# Interface changes in a minibinder against human nidogen-1

Target, the thyroglobulin type-1 domain of human nidogen-1: KTRCQHEREHILGAAGATDPQRPIPPGLFVPECDAHGHYAPTQCHGSTGYCWCVDRDGREVEGTRTRPGMTPPC

Starting binder, 75 residues: SKEERIILELFKDIEEILKEDKGFTEAEKKRIRDAMKEILKYAKESPKIAALGAKSFFESVKKNAEQLEKEAAKN

The two are predicted to dock like this:
């Protein structure tokens, strides 16, 4: 498993939300992993609508946090 | 419940952030307050999960406020 997959499983396991058919609970942030298990370049928090860019390790790229309705330049 | 009290304390802290007028638009404030209502609703059936969501949500609002404060300071 990749770092992104481990982080995702950790968060969902702690929240008891391991059923893939259930929506993510309100307020919770869970990182998005691509088809290869790497961090998707754009991450968003579903409850605030803010998005940001991440590097290969899933770390937020400073200055990229973007208000709702806009897409960061990743 | 204990989890509901934790959630309400976090939401009190969020409201203090919004009162400080760190640059959130009124639409963003409404979205934040609407999300708080949804978390409280979810807490009626799944209080422990809702508390985790509330903590994650608070951290997101706090980071957003810090970003807005930094942007204002650029001038």
């Amino acid at each position: 498993k990749t770092r992104c997959q481990h982080e995702r499983e950790h968060i969902l396991g702690a929240a008891g939300a391991t059923d893939p058919q259930r929506p993510i609970p309100p307020g919770l942030f869970v990182p998005e992993c691509d088809a290869h298990g790497h961090y998707a370049p754009t991450q968003c928090h579903g409850s605030t609508g803010y998005c940001w860019c991440v590097d290969r390790d899933g770390r937020e790229v400073e200055g990229t946090r973007t208000r709702p309705g806009m897409t960061p330049p990743c | 419940s204990k989890e509901e009290r934790i959630i309400l304390e976090l939401f009190k802290d969020i409201e203090e952030i919004l009162k400080e007028d760190k640059g959130f638009t009124e639409a963003e404030k409404k979205r934040i307050r609407d999300a708080m209502k949804e978390i409280l609703k979810y807490a009626k059936e799944s209080p422990k999960i809702a508390a985790l969501g509330a903590k994650s949500f608070f951290e997101s609002v706090k980071k957003n406020a810090e970003q807005l404060e930094k942007e204002a300071a650029k001038n």

The target site runs from a nonpolar stretch (Ala14, Ala15 and the Pro25–Phe29 loop), across the His45–Tyr50 turn, to a basic loop bearing Arg65 and Arg67. The binder meets it mainly with helices 2 and 3. All structures and outcomes here come from prediction, and none is measured.

Each candidate is made from, and compared with, the parent sequence, meaning the best design so far. Changes always refer to the binder.

## Contacts with the target backbone and prolines

Candidate 1 combines p.Ser56Gln and p.Leu68Ile in helix 3. Ser56 hydrogen-bonds to the target backbone at Gly27 and Phe29 and rests on Leu28, while Leu68 grazes target Tyr50 and Arg67. The pair ranks lower and is dropped. Ile68 contacts target Arg67, but Gln56 loses the Gly27 bond, perhaps because a longer side chain fits this loop less well.

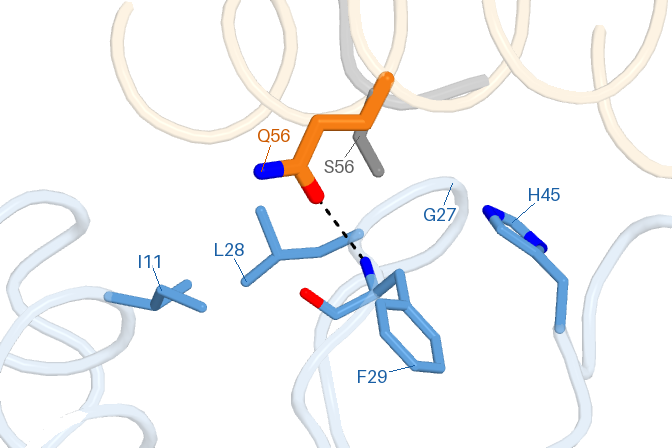
The p.Ser56Gln change (old side chain gray, new orange) with target Gly27, Leu28 and Phe29 (blue). Throughout, dashed lines are the polar contacts of just the one model drawn; the text goes by what most predictions agree on, which may be fewer bonds.

Candidate 2, p.Arg31His, replaces a helix 2 arginine that hydrogen-bonds to the target backbone at Gly46, Ser47 and Thr48. It ranks about level, so the parent sequence stays. Histidine keeps the Ser47 and Thr48 bonds, which may be enough.

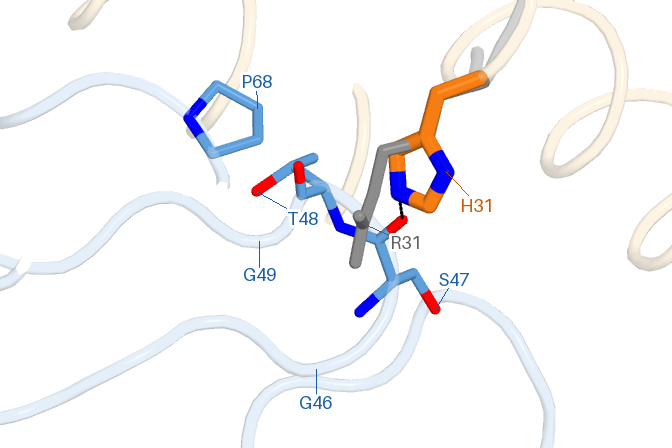
The p.Arg31His change with target Gly46, Ser47 and Thr48.

In candidate 3, p.Tyr42Leu removes a helix 2 ring that lies against target Pro25 and Pro26 and hydrogen-bonds to Arg22. The ranking hardly moves, and the change is not kept. Leucine retains only Pro26, suggesting that the other contacts are dispensable.

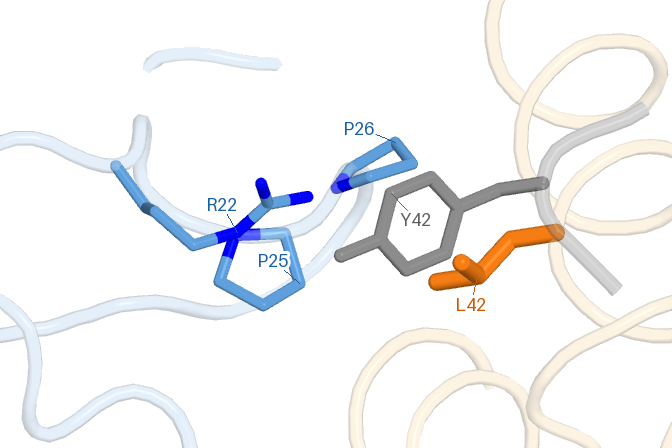
The p.Tyr42Leu change with target Arg22, Pro25 and Pro26.

Candidate 4 alters the same tyrosine with p.Tyr42Ile and adds p.Gly23Tyr, at a loop residue whose backbone bonds to target Arg67. It ranks slightly higher and becomes the parent sequence. Tyr23 keeps that bond, Ile42 touches target Pro26, and binder Glu28 and Leu52 gain contacts with target Arg67 and Ala14, respectively. The small gain cannot be assigned to either change.

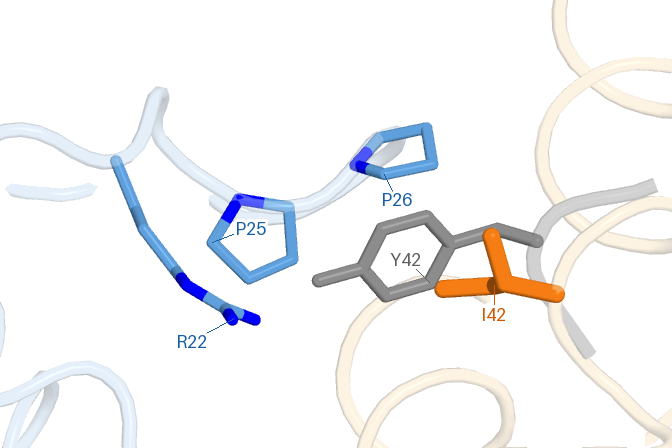
The p.Tyr42Ile change with target Arg22, Pro25 and Pro26.

## Helix 3 and the target arginines

Candidate 5 carries p.Asp21Asn and p.Ser60Glu. Loop residue Asp21 has no lasting target contact, whereas Ser60 touches target His45 and hydrogen-bonds to Thr48. The pair is computed to be favorable and is carried forward. Glu60 keeps both partners and adds a salt bridge to target Arg65. This charge pairing is a plausible cause, although Asn21, still off the interface, is not tested separately.

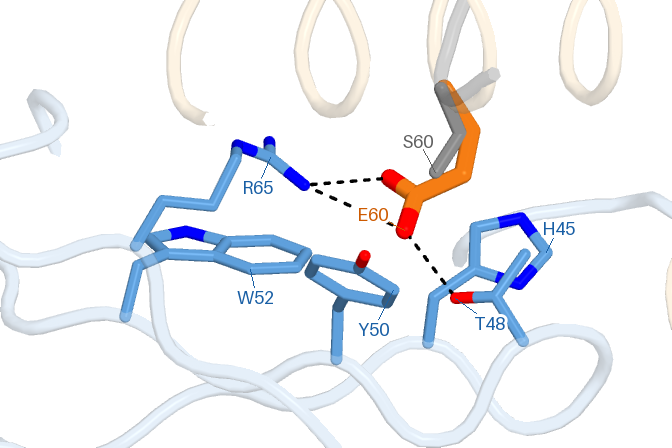
The p.Ser60Glu change with target His45, Thr48 and Arg65.

Candidate 6 introduces p.Gly53Leu and p.Gln67Trp. Gly53 scarcely reaches target Pro26–Leu28, and Gln67 rests on target Gly63 and Arg65. The candidate ranks higher, and both changes are kept. Leu53 packs against target Pro25 and Leu28, while Trp67 spans target Tyr50, Arg65 and Arg67. Both may contribute: leucine fills space beside nonpolar residues, and an indole offers a broad face to tyrosine and arginine.

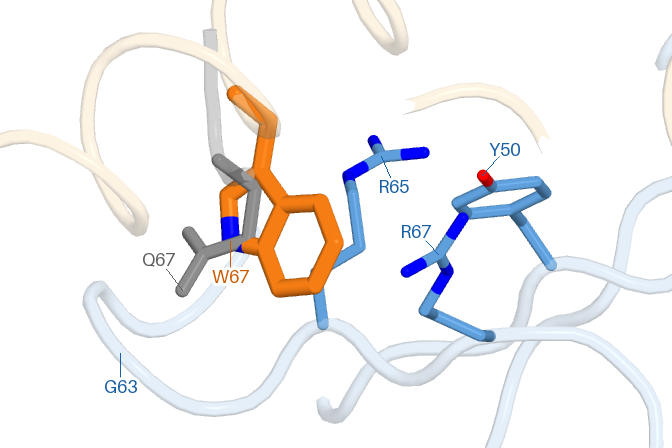
The p.Gln67Trp change with target Tyr50, Arg65 and Arg67.

In candidate 7, p.Glu60Thr and p.Trp67Asp replace that indole and the glutamate paired with target Arg65. The result is computed to be unfavorable and is discarded. Thr60 hydrogen-bonds to target His45 but forms no salt bridge. Asp67 pairs with target Arg65 instead, yet sits near the target's own Glu60. Lost aromatic packing and charge repulsion may outweigh the new bridge.

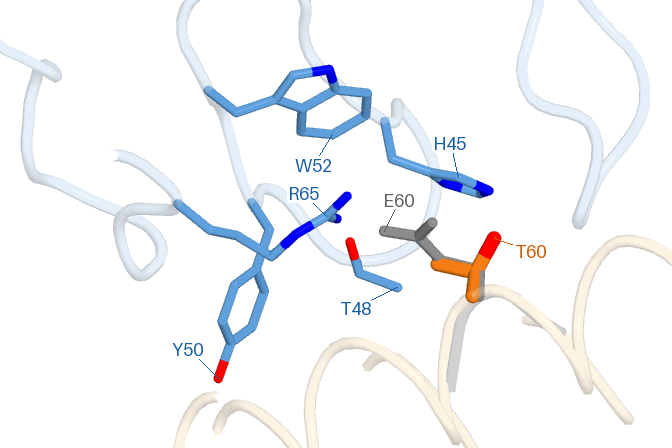
The p.Glu60Thr change with target His45, Thr48 and Arg65.

## Nonpolar contacts and binder loops

Candidate 8, p.Ile32Thr, alters a helix 2 residue that only brushes target Thr48. It ranks about the same and is not adopted. Thr32 makes no persistent contact, and there was probably little to lose.

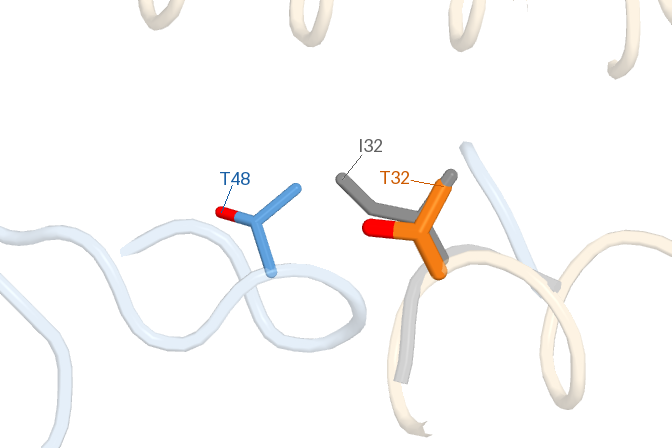
The p.Ile32Thr change with target Thr48.

Candidate 9 pairs p.Leu53Met, at the contact with target Pro25 and Leu28, with p.Trp67Gln, at the contact with target Tyr50 and both arginines. It ranks lower, leaving the parent sequence in place. Met53 trades target Leu28 for Pro26, and Gln67 gives up target Tyr50 and Arg67. Losing the indole may again matter, though methionine could share the cost.

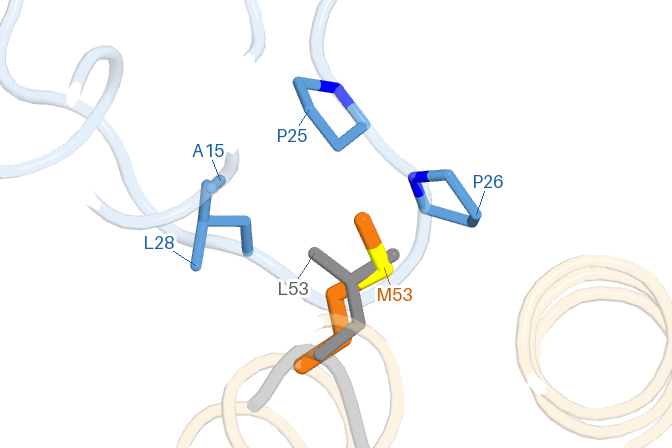
The p.Leu53Met change with target Pro25, Pro26 and Leu28.

Candidate 10 places p.Ser46Asp in a binder loop with no stable target contact. The change is computed to be neutral and is left behind. Aspartate also finds no partner, which likely explains the result.

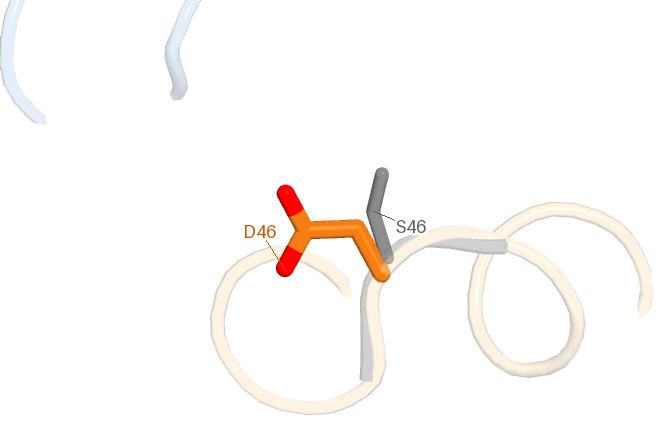
The p.Ser46Asp change, with no target residue near enough to draw.

Candidate 11 combines p.Phe24Gln and p.Asn64Trp. Loop residue Phe24 lightly touches target Tyr50 and Arg67, while Asn64 in helix 3 lies against target Tyr50 and hydrogen-bonds to Arg65. The candidate ranks far lower and is dropped. The binder takes a different pose, with Gln24 off the interface and Trp64 on target Pro26. Tryptophan may be too bulky for the original arrangement, but its effect is not isolated.

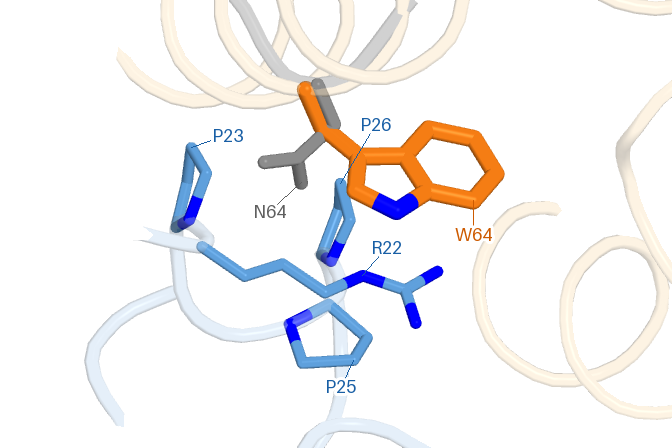
The p.Asn64Trp change with target Arg22, Pro25 and Pro26, the old binder overlaid on the new pose.

## Around the target His45–Tyr50 turn

Candidate 12 carries p.Ala35Thr and p.Glu60Asp. Ala35 in helix 2 skims target Pro26 and Ser47, and binder Glu60 engages target His45 and Arg65. The ranking is essentially unchanged, so neither is kept. Thr35 reaches target Pro26, and Asp60 preserves both of the glutamate's contacts while bonding to target Thr48. Charge may matter more than length here.

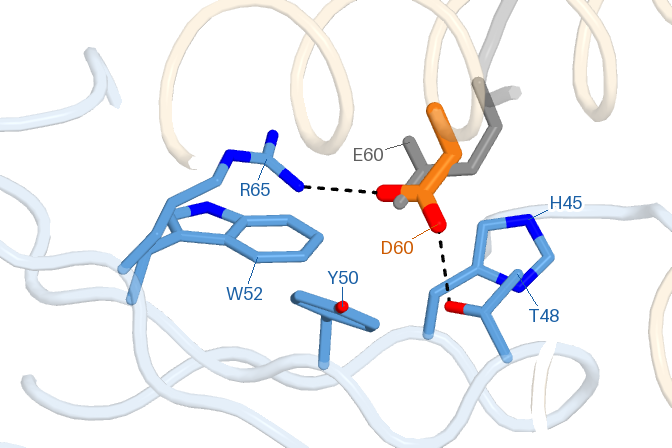
The p.Glu60Asp change with target His45, Thr48 and Arg65.

In candidate 13, p.Glu60Met and p.Asn64Gln replace polar partners of target Arg65 that also touch target His45 and Tyr50, respectively. The pair is computed to be strongly unfavorable and is discarded. Met60 contacts target Phe29, His45 and Trp52 but cannot form the salt bridge, while Gln64 keeps the asparagine's partners. Hydrogen bonds from binder Glu28 to target Tyr50 and from binder Ser56 to target Gly27 also disappear. The added packing apparently fails to replace these polar contacts.

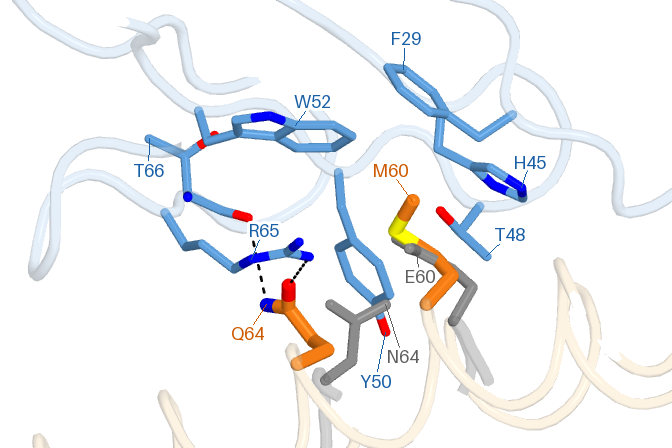
The p.Glu60Met and p.Asn64Gln changes with target Phe29, His45, Tyr50, Trp52 and Arg65.

Candidate 14 introduces p.Phe24Asp and p.Ile32Ser at marginal contacts, the first with target Tyr50 and Arg67, the second with target Thr48. It ranks lower and is not retained. Asp24 hydrogen-bonds to target Tyr50 and pairs with Arg67, but binder Glu28 loses its hold on that tyrosine. The new acid may simply compete with an existing one.

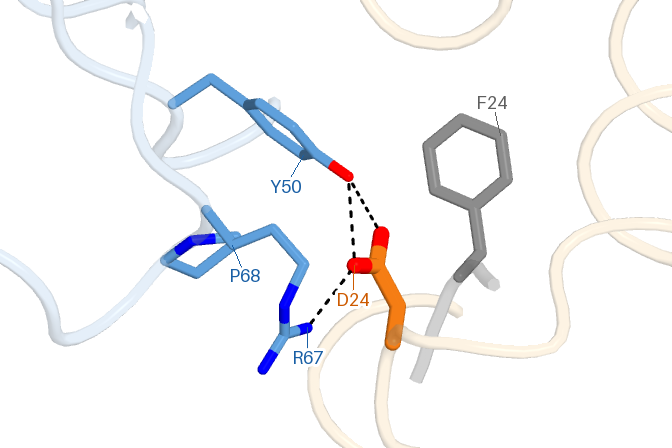
The p.Phe24Asp change with target Tyr50, Arg67 and Pro68, the old binder overlaid on the new pose.

Candidate 15 is p.Phe57Gln alone. This helix 3 phenylalanine lies against target Gly27, His45, Ser47 and Thr48 and shares a backbone hydrogen bond with Gly27. The change is computed to be favorable and enters the parent sequence. Gln57 keeps the Gly27 contacts and bonds to the backbone of target Ser47, which binder Arg31 releases. An amide probably suits this polar turn better than a phenyl ring.

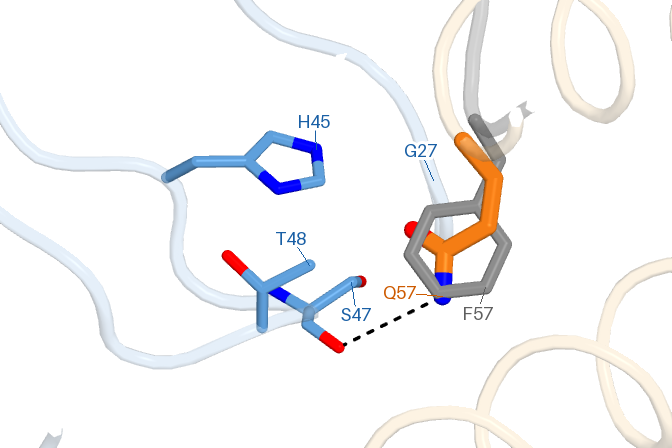
The p.Phe57Gln change with target Gly27, His45, Ser47 and Thr48.

Candidate 16 combines p.Leu53Gln, at the contact with target Pro25 and Leu28, with p.Lys70Arg, at a helix 3 position lacking a target partner. It ranks on a par with the parent sequence, which stands. Arg70 remains unengaged. Gln53 keeps target Pro25 and bonds to the Pro26 backbone, possibly offsetting the loss of Leu28.

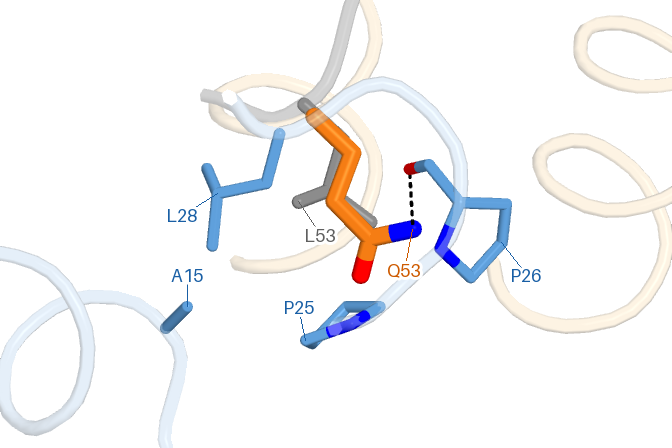
The p.Leu53Gln change with target Pro25, Pro26 and Leu28.

## The whole interface

Candidate 15 is the best design and ranks far higher than the start, with a confidently predicted interface. It carries p.Asp21Asn, p.Gly23Tyr, p.Tyr42Ile, p.Gly53Leu, p.Phe57Gln, p.Ser60Glu and p.Gln67Trp.

Final binder: SKEERIILELFKDIEEILKENKYFTEAEKKRIRDAMKEILKIAKESPKIAALLAKSQFEEVKKNAEWLEKEAAKN

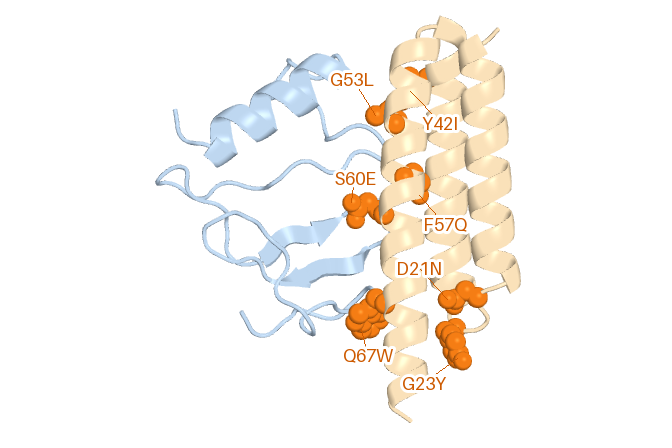
The final complex, with the target pale blue, the binder pale orange and side chains differing from the start as orange spheres.

Along the target's proline loop, the predictions favor aliphatic contacts from binder positions 39, 42 and 53, with glutamine also tolerated at 53, and a small hydrogen-bonding serine at 56. At the target turn they favor backbone hydrogen-bond donors: arginine or histidine at binder position 31 and glutamine at 57, the only gain traced to a single change.

Near target Tyr50 and the arginines, they favor binder Glu28, a compact Asn64, a broad Trp67 and an acid at 60, although the final model shows that acid against target Phe29 and His45 without its earlier salt bridge. Paired changes suggest avoiding larger residues at binder positions 56 and 64, uncharged ones at 60, loss of the ring at 67, and a competing acid at 24.